Interface edits in a minibinder against a Capnocytophaga SMI1/KNR4 family protein

Target, an SMI1/KNR4 family protein from Capnocytophaga: MKKLTFEKYGLSPEKVEQLRAYKILPDKQTLKNLIKAYETDKITETELTDLQTQLSYLLDETYTHFLLEHNGGIPSKNRVKDSKVVIDRFLAFRSAYRFHSVIDLYPDFQQWGIPIARTPAGDTLLLAEDQQIYLFNHNIQDVEPNPIATSFANLLMKLY

Starting minibinder, 64 residues: NREAILPLIFYFYDELIEAFFSFEYFLKRRAESSSSEDDEELEEAYKKRIYNYKKILYKLKKLL

Backbone model:
Amino acid sequence: MKKLTFEKYGLSPEKVEQLRAYKILPDKQTLKNLIKAYETDKITETELTDLQTQLSYLLDETYTHFLLEHNGGIPSKNRVKDSKVVIDRFLAFRSAYRFHSVIDLYPDFQQWGIPIARTPAGDTLLLAEDQQIYLFNHNIQDVEPNPIATSFANLLMKLY
Amino acid sequence: NREAILPLIFYFYDELIEAFFSFEYFLKRRAESSSSEDDEELEEAYKKRIYNYKKILYKLKKLL
């Protein structure tokens, strides 16, 4: 039975060599900045408290635990049961150099919820105030009406 | 001009690198499990994203 894990991207020397082999290695300064940005590991309790203060409501406890333990990552099970949704990755909460973290994207989605994940097609999964998980459809620039999961915990249980 | 272009280059390299490793992980998973019709569509979506980011970066670098 395959266990649910969350892989971080990290730019190890091995991964840098893969970028070189595929001829997509950035210039020296850009690579240096990306390596630094990708080494941001875990968030702290203080950072999480600051986010909840900003939101004016409490986040789902399973999601906050996920942020503290993993801070995003690529799920080893990424298909969502009873839907066509596939998860490309769960977003890291914060990165000094990454523009696709939770807090960097939140202003664009704040009227609907917290951006927590992306799909291969470029859609965004949102954790809403009602604690349910919704798909933001990039093509229509709106939230699809039916949630794909009733909670973050439910979302994780639906991954296969 | 340069001040506006360099952050975009950083942004699109971040996008490209994330897409590339997500694609590598997808290919690994596909090799380890039964294939499905959705896997072909997902593979093409990844390939298209990576191609588009490389194209954007090429154009941005020419503006420097």
């Amino acid at each position: 039975m395959k266990k649910l894990t969350f892989e971080k991207y990290g730019l190890s020397p091995e991964k840098v060599e893969q970028l070189r082999a595929y001829k997509i290695l950035p210039d020296k300064q850009t690579l240096k900045n990306l390596i630094k940005a990708y080494e941001t590991d875990k968030i702290t309790e203080t950072e999480l408290t600051d986010l909840q203060t900003q939101l004016s409501y409490l986040l789902d406890e399973t999601y906050t635990h996920f942020l503290l333990e993993h801070n995003g990552g690529i799920p080893s099970k990424n298909r969502v049961k009873d839907s066509k949704v596939v998860i490309d990755r769960f977003l890291a909460f914060r990165s000094a150099y990454r523009f696709h973290s939770v807090i960097d994207l939140y202003p664009d989605f704040q009227q609907w919820g917290i951006p927590i994940a992306r799909t291969p097609a470029g859609d965004t999964l949102l954790l809403a105030e009602d604690q349910q998980i919704y798909l933001f459809n990039h093509n229509i620039q709106d939230v699809e009406p039916n949630p794909i999961a009733t909670s973050f915990a439910n979302l994780l249980m639906k991954l296969y | 001009n340069r001040e506006a272009i360099l952050p975009l280059i950083f942004y699109f390299y971040d996008e490209l690198i994330e897409a590339f490793f997500s694609f590598e992980y997808f290919l690994k998973r596909r090799a380890e499990s039964s294939s499905s019709e959705d896997d072909e569509e997902l593979e093409e979506a990844y390939k298209k994203r990576i191609y588009n980011y490389k194209k954007i970066l090429y154009k941005l670098k020419k503006l420097l």

The target site had a largely hydrophobic patch, formed by helical L19, Y22, L34 and Y38 with loop residues I24 and P26. A more polar region comprised strand residues D88 and R89 and the loop from I74 to R79. The binder's first helix spanned both, and its second helix added further contacts. All structures and binding effects described here were computed, not measured. Each mutant was made from the best design so far, the incumbent, and compared with it.

(1) Y46R replaced a second-helix tyrosine that hydrogen-bonded to target D88 and rested against both D88 and P120. Predicted binding was greatly diminished by the edit. The mutant could not be placed reliably on the target. Although arginine can pair with aspartate, its flexible chain may have been a poor substitute for the ring's packing.

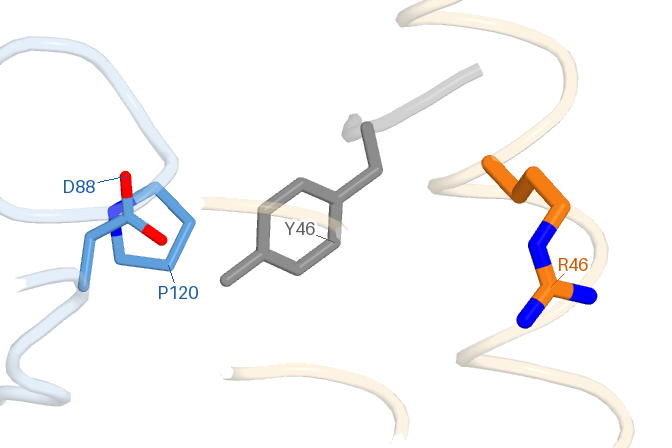
Y46R laid onto the earlier design's pose, with the old side chain in gray, the new one in orange and target D88 and P120 in blue. Each close-up shows one of several predicted models, with close polar atoms joined by dashes; the text follows the consensus of the predictions, so the two can differ.

(2) F10K altered a first-helix residue that lay against target N33, L34 and F99. The mutant was predicted to bind far more loosely than the incumbent. No dependable binding arrangement emerged, perhaps because lysine brought a charge into a partly buried, nonpolar contact.

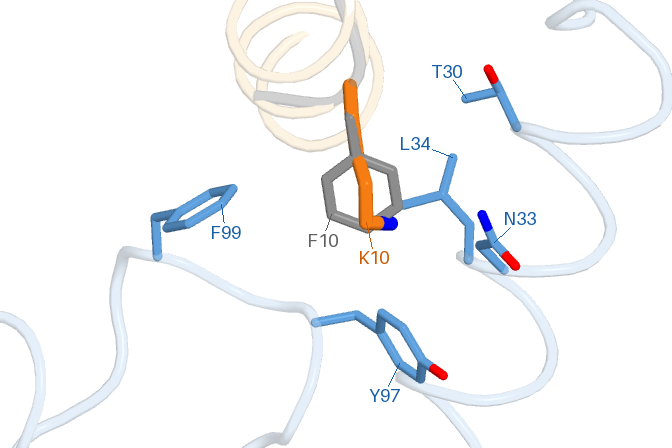
F10K superimposed on the earlier design's pose, with target N33, L34 and F99.

(3) F10I revisited that phenylalanine, alongside S33V at the end of the first helix and S34G in the following loop, where neither serine had a lasting target contact. With these edits, predicted affinity rose, and the mutant became the incumbent. Binder I10 met target T30, N33 and Y97, while V33 leaned on target R79 and the G34 backbone hydrogen-bonded to it. Binder Y25 also gained contact with target N78, and binder E32 formed a salt bridge with target K2. Better anchoring around R79 may have helped, although no edit could be credited individually.

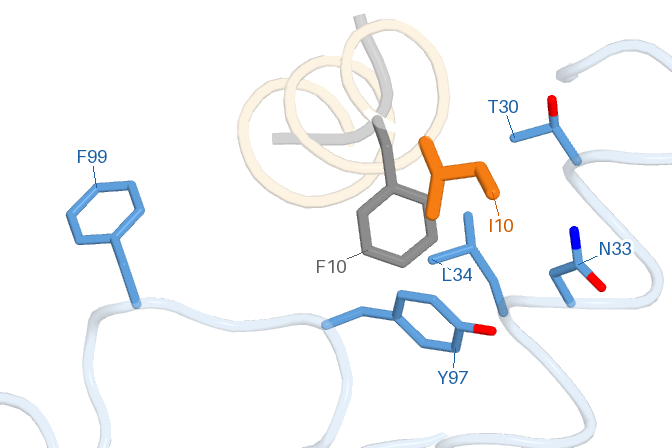
F10I with target T30, N33, L34, Y97 and F99.

(4) E24M changed a first-helix glutamate that only grazed target Y22. With methionine, the binder was predicted to hold the target more firmly, and the edit was carried forward in a new incumbent. M24 likewise only grazed Y22, and binder Y11 lost contact with target F99, so the contacts did not explain the gain. Removing a charge beside the hydrophobic patch was one possible cause.

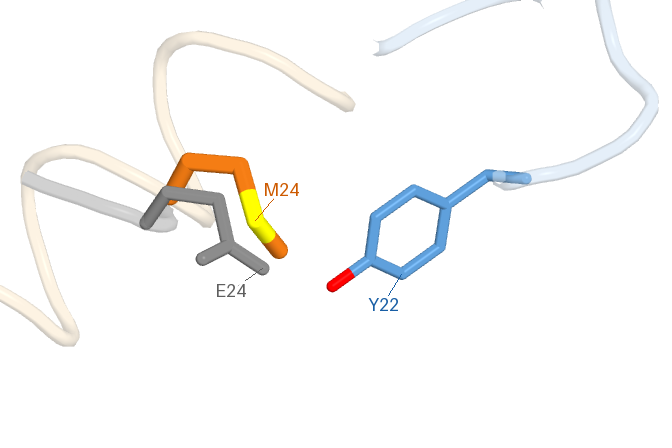
E24M beside target Y22.

(5) Y25S, S35D and L42I were combined. First-helix Y25 had lain against target I74, N78 and D88, hydrogen-bonding to N78 and the P75 backbone; loop residue S35 had brushed target R79, and second-helix L42 had touched target P120. Grafting these edits onto the incumbent left its modelled grip about the same, and they were not kept. S25 scarcely reached the target, D35 made no stable contact, and binder R29 lost hydrogen bonds to target S76, N78 and Y160. New packing may have compensated: I42 added target V86, binder I10 gained target N33 and L34, and binder Y11 regained target F99.

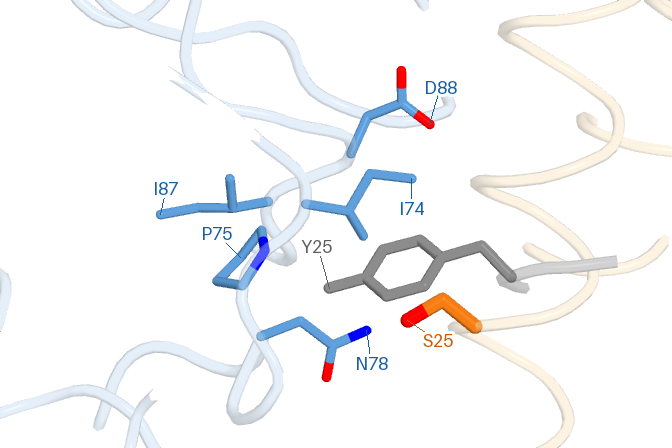
Y25S with target I74, P75, N78 and D88.

(6) Y13F, E32K and S36A altered a first-helix tyrosine resting on target P26 and T30, the glutamate paired with target K2, and a loop serine at the fringe of target R79. All told, the mutant was predicted to bind much more weakly. Its position on the target was uncertain. Repulsion between binder K32 and target K2 was plausible, but could not be separated from the loss of the two hydroxyl groups.

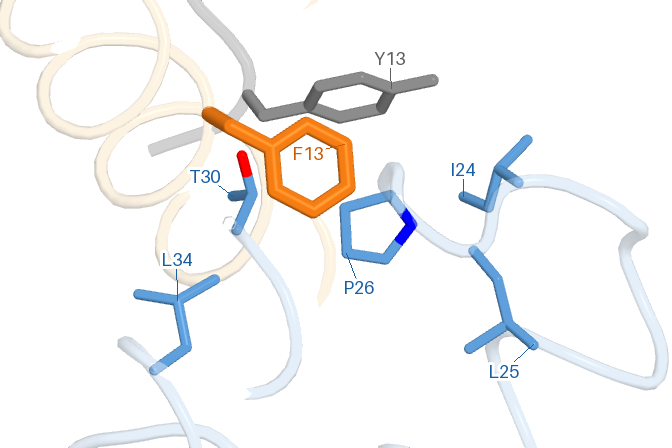
Y13F with target I24, L25, P26, T30 and L34.

(7) E40D shortened a second-helix glutamate that had no persistent target contact. Predicted binding was essentially unaffected, and the incumbent stood. Aspartate also stayed clear of the target, so preserving the charge away from the interface presumably changed little.

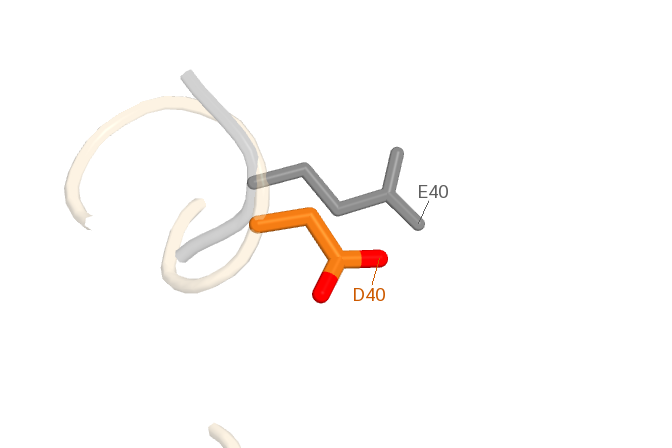
E40D, with no target residue near enough to be drawn.

(8) Y25V removed, on its own, the ring that engaged target I74, P75, N78 and D88. The computed outcome was a looser binder than the incumbent. Valine retained only I74, and binder R29 again lost its hydrogen bonds. Mutant 5 had tolerated similar losses, suggesting either that its companion edits compensated or that β-branched valine suited this helical position less well than serine.

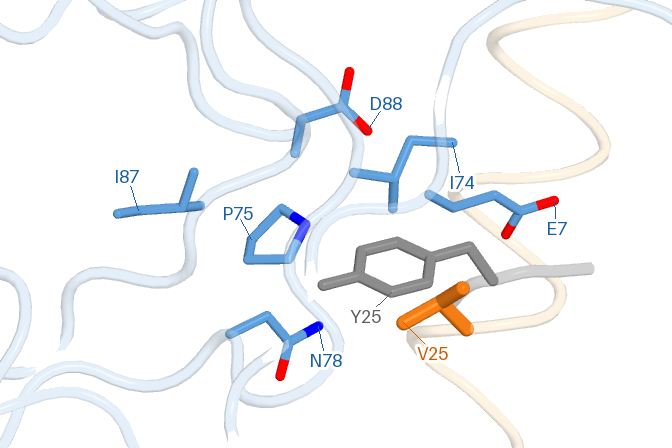
Y25V in close-up with target I74, P75, N78 and D88.

(9) E18V replaced a first-helix glutamate that formed a salt bridge with target R89 and both touched and hydrogen-bonded to target H100. When the binder carried this edit, its expected affinity fell sharply. Valine lay against target Y9, I74 and R89, while binder D14 lost target Y38 and binder L16 lost target I24. Binder E15 took up a salt bridge with R89, but apparently neither this nor the new packing could replace the original polar contacts.

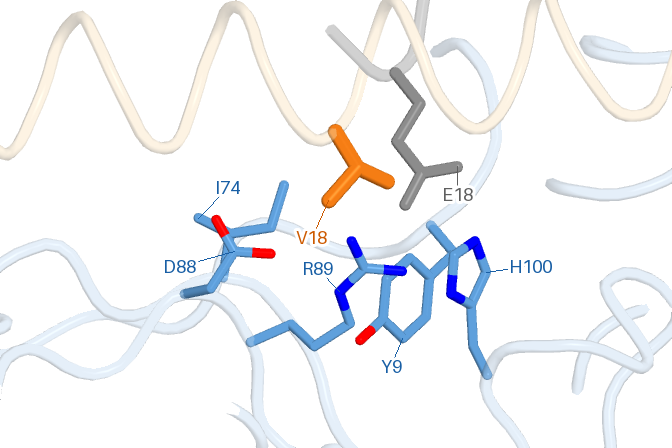
E18V with target Y9, I74, R89 and H100.

(10) Y13T, L16Q and F20Y changed the first-helix face over the hydrophobic patch. Y13 had met target P26 and T30, L16 had met target I24, and F20 had covered target L19, Y22 and I24. With these edits, the binder was predicted to hold the target far less firmly. It adopted a different pose, in which none of the new residues kept a stable contact. Together, the edits probably made this face too polar to seat on the patch.

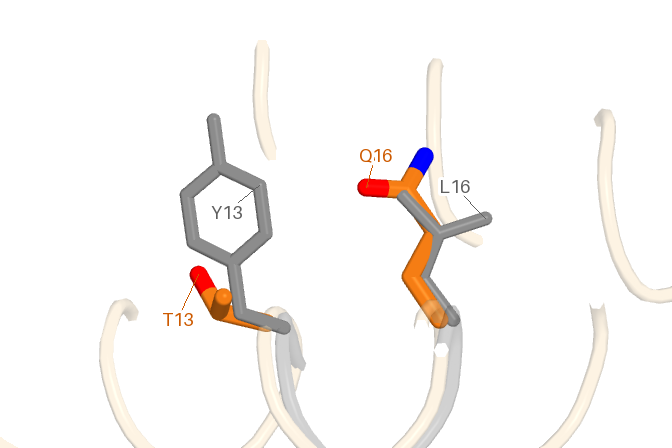
Y13T and L16Q, with the old binder laid onto the new pose and no target residue close enough to be drawn.

(11) E18Y, F21L and R29H all lay in the first helix. E18 had engaged target R89 and H100, F21 had rested on target K15, Q18 and L19, and R29 had hydrogen-bonded to target N78 and the S76 and Y160 backbones. Adding the edits to the incumbent greatly loosened its predicted grip. Y18 touched target Y9, I74 and R89 without a salt bridge, L21 kept only K15, and H29 bonded to target R79 and the Y160 backbone. Binder Y25 also lost its bond to target P75. The cost may have been shared among these changes.

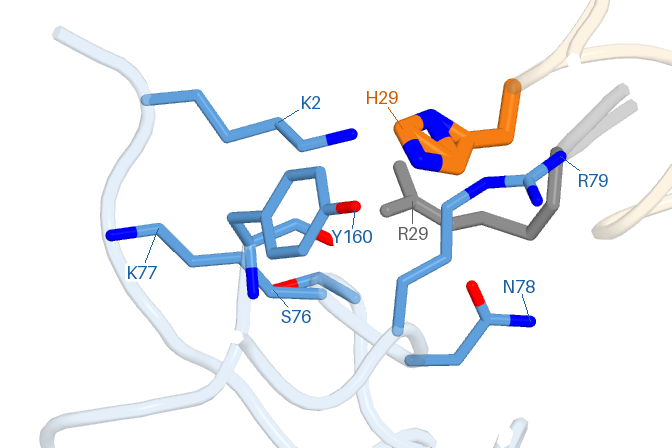
R29H with target S76, N78, R79 and Y160.

(12) F20A truncated the ring that covered target L19, Y22 and I24. Overall, the mutant was expected to bind far more weakly. Alanine scarcely reached I24, and although binder M24 settled against target Y22, it apparently could not make up for the lost hydrophobic surface.

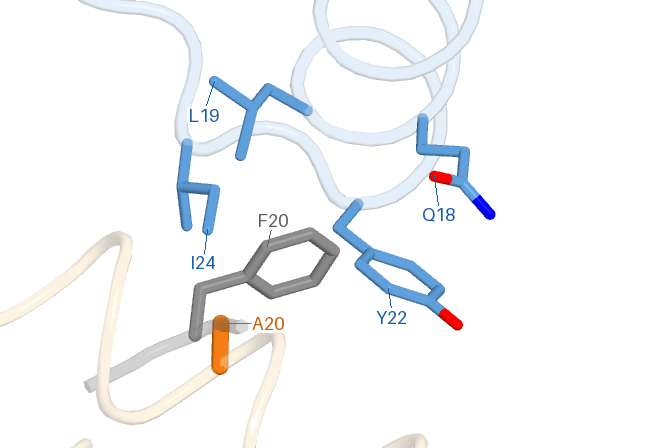
F20A with target Q18, L19, Y22 and I24.

(13) I17K replaced a first-helix isoleucine nestled among target L19, P26 and Y38. Modelled binding was severely reduced by the edit. No trustworthy pose was obtained, plausibly reflecting the cost of burying a charge in these largely nonpolar surroundings.

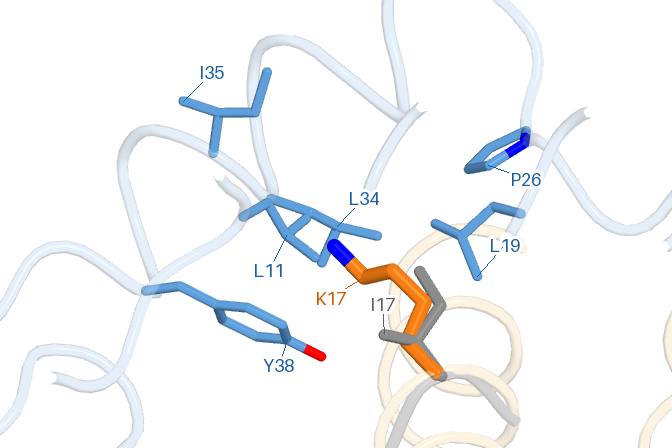
I17K laid onto the earlier design's pose, with target L19, P26, L34 and Y38.

(14) V33S and G34S restored the starting serines at the contact with target R79, while K54T shortened a second-helix lysine lying against target I24. The prediction was for much looser binding than the incumbent's. None of the new residues held a target contact, and binder Y25 lost its bond to target P75 and its packing against N78. This was consistent with a useful role for V33 and G34, although K54T could also have been responsible.

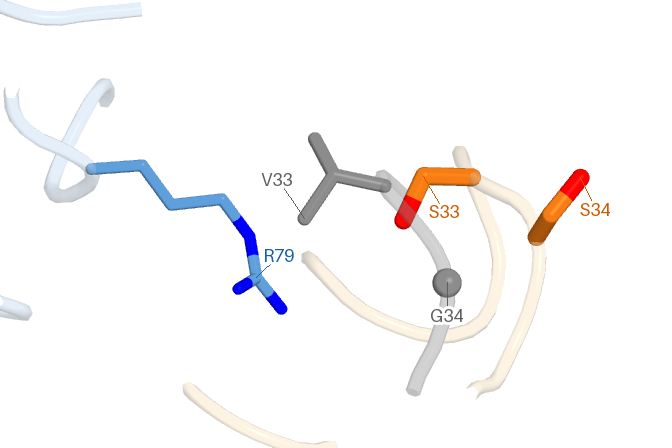
V33S and G34S with target R79.

(15) Y25T put a small hydroxyl-bearing residue in place of the tyrosine that contacted target I74, P75, N78 and D88. With threonine there, predicted affinity fell. T25 touched only I74, binder R29 lost its bonds to target S76 and N78, and binder V33 left target R79. The resemblance to Y25V suggested that a short, β-branched side chain fitted poorly here, whether polar or not.

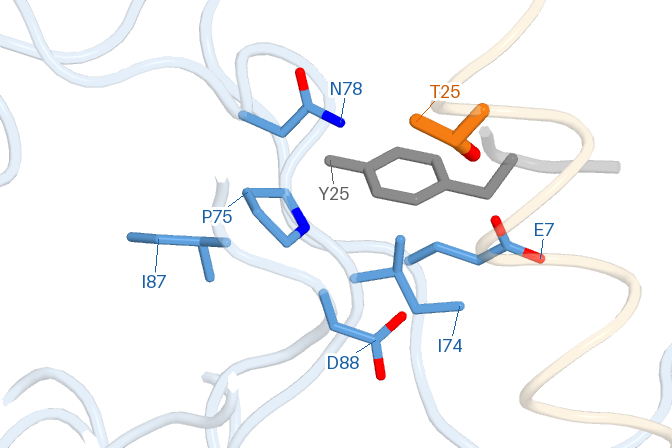
Y25T with target I74, P75, N78 and D88.

(16) E18Q removed the charge from the glutamate that engaged target R89 and H100, while roughly preserving its shape. The modelled binder held the target less firmly. The glutamine rested against target R98 instead, and binder G34 lost its bond to target R79. The decline, smaller than with valine, suggested that the charge mattered and that length or polarity also contributed.

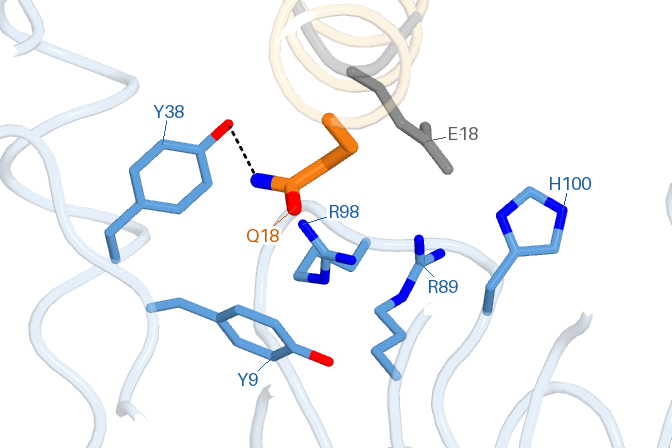
E18Q with target R89, R98 and H100.

(17) Y13I, E18W and Y25R altered the binder's contacts with target P26 and T30, with R89 and H100, and with the loop around N78, respectively. Introducing them into the incumbent loosened its computed grip substantially. The binding geometry could not be established. Loss of the glutamate probably contributed, given the single edits at position 18, but its share was unknown.

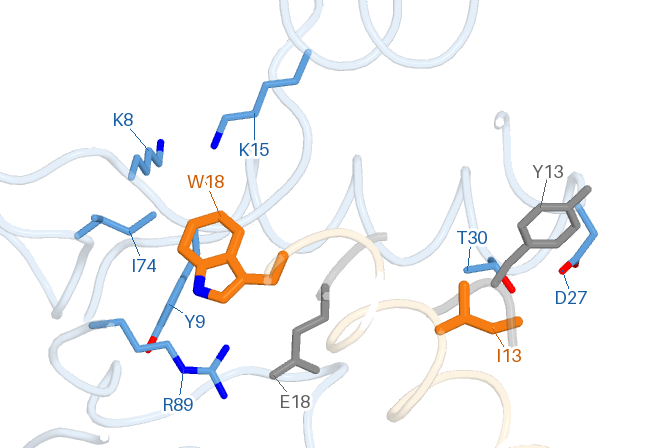
E18W and Y13I with target Y9, T30, I74 and R89.

(18) L16F, F21G and E37P replaced the leucine on target I24, the phenylalanine on target K15, Q18 and L19, and a loop glutamate paired with target K84. Taken together, the edits gave much weaker predicted binding. No reliable complex was modelled. Glycine may have removed packing and destabilized the helix, although the bulkier F16 or the loss of the loop charge could also have mattered.

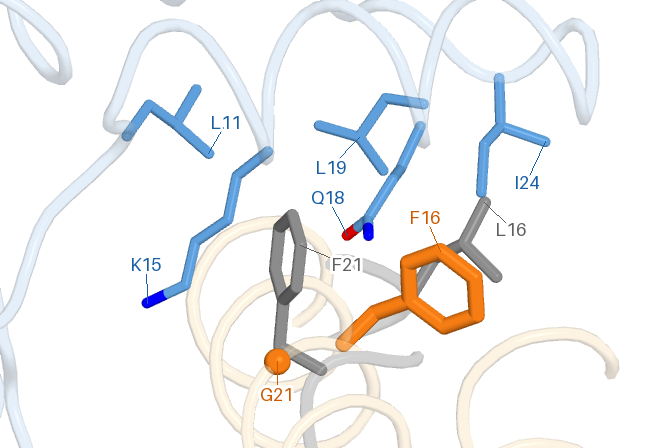
F21G and L16F with target K15, Q18, L19 and I24.

The best design overall was mutant 4, which carried F10I, E24M, S33V and S34G. It was predicted to bind far better than the starting design, and its interface was modelled with confidence.

Final sequence: NREAILPLIIYFYDELIEAFFSFMYFLKRRAEVGSSEDDEELEEAYKKRIYNYKKILYKLKKLL

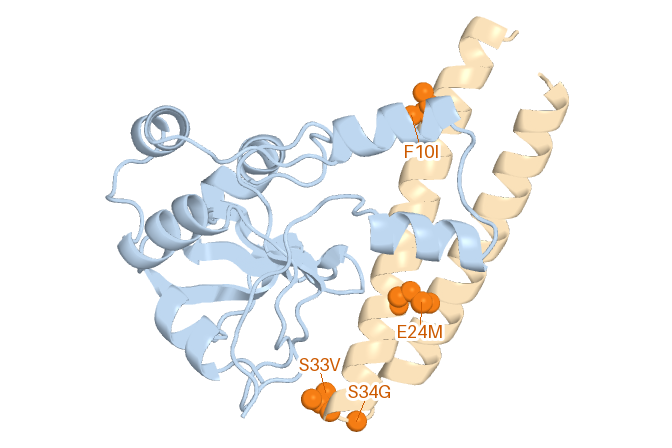
The whole final complex, with the target pale blue, the binder pale orange and side chains differing from the start as orange spheres.

The predictions favored a first helix that matched both parts of the site. Over the target's hydrophobic patch, they favored a large nonpolar side chain at binder position 20 and uncharged, hydrophobic ones at 10 and 17. Binder Y13, L16 and F21 completed this face, though they were tested only in combinations, and methionine was preferred to glutamate at 24. In the polar region, they favored glutamate at 18 opposite target R89 and H100, and tyrosine at 25 along the target loop. Support for binder R29, E32, V33 and G34 came only from combined edits. On the second helix, tyrosine was strongly preferred to arginine at 46 in the starting design, although it was not among the final contacts. The changes to avoid were lysine at 10 or 17, truncation of F20, loss of the charge at 18, and short β-branched residues at 25.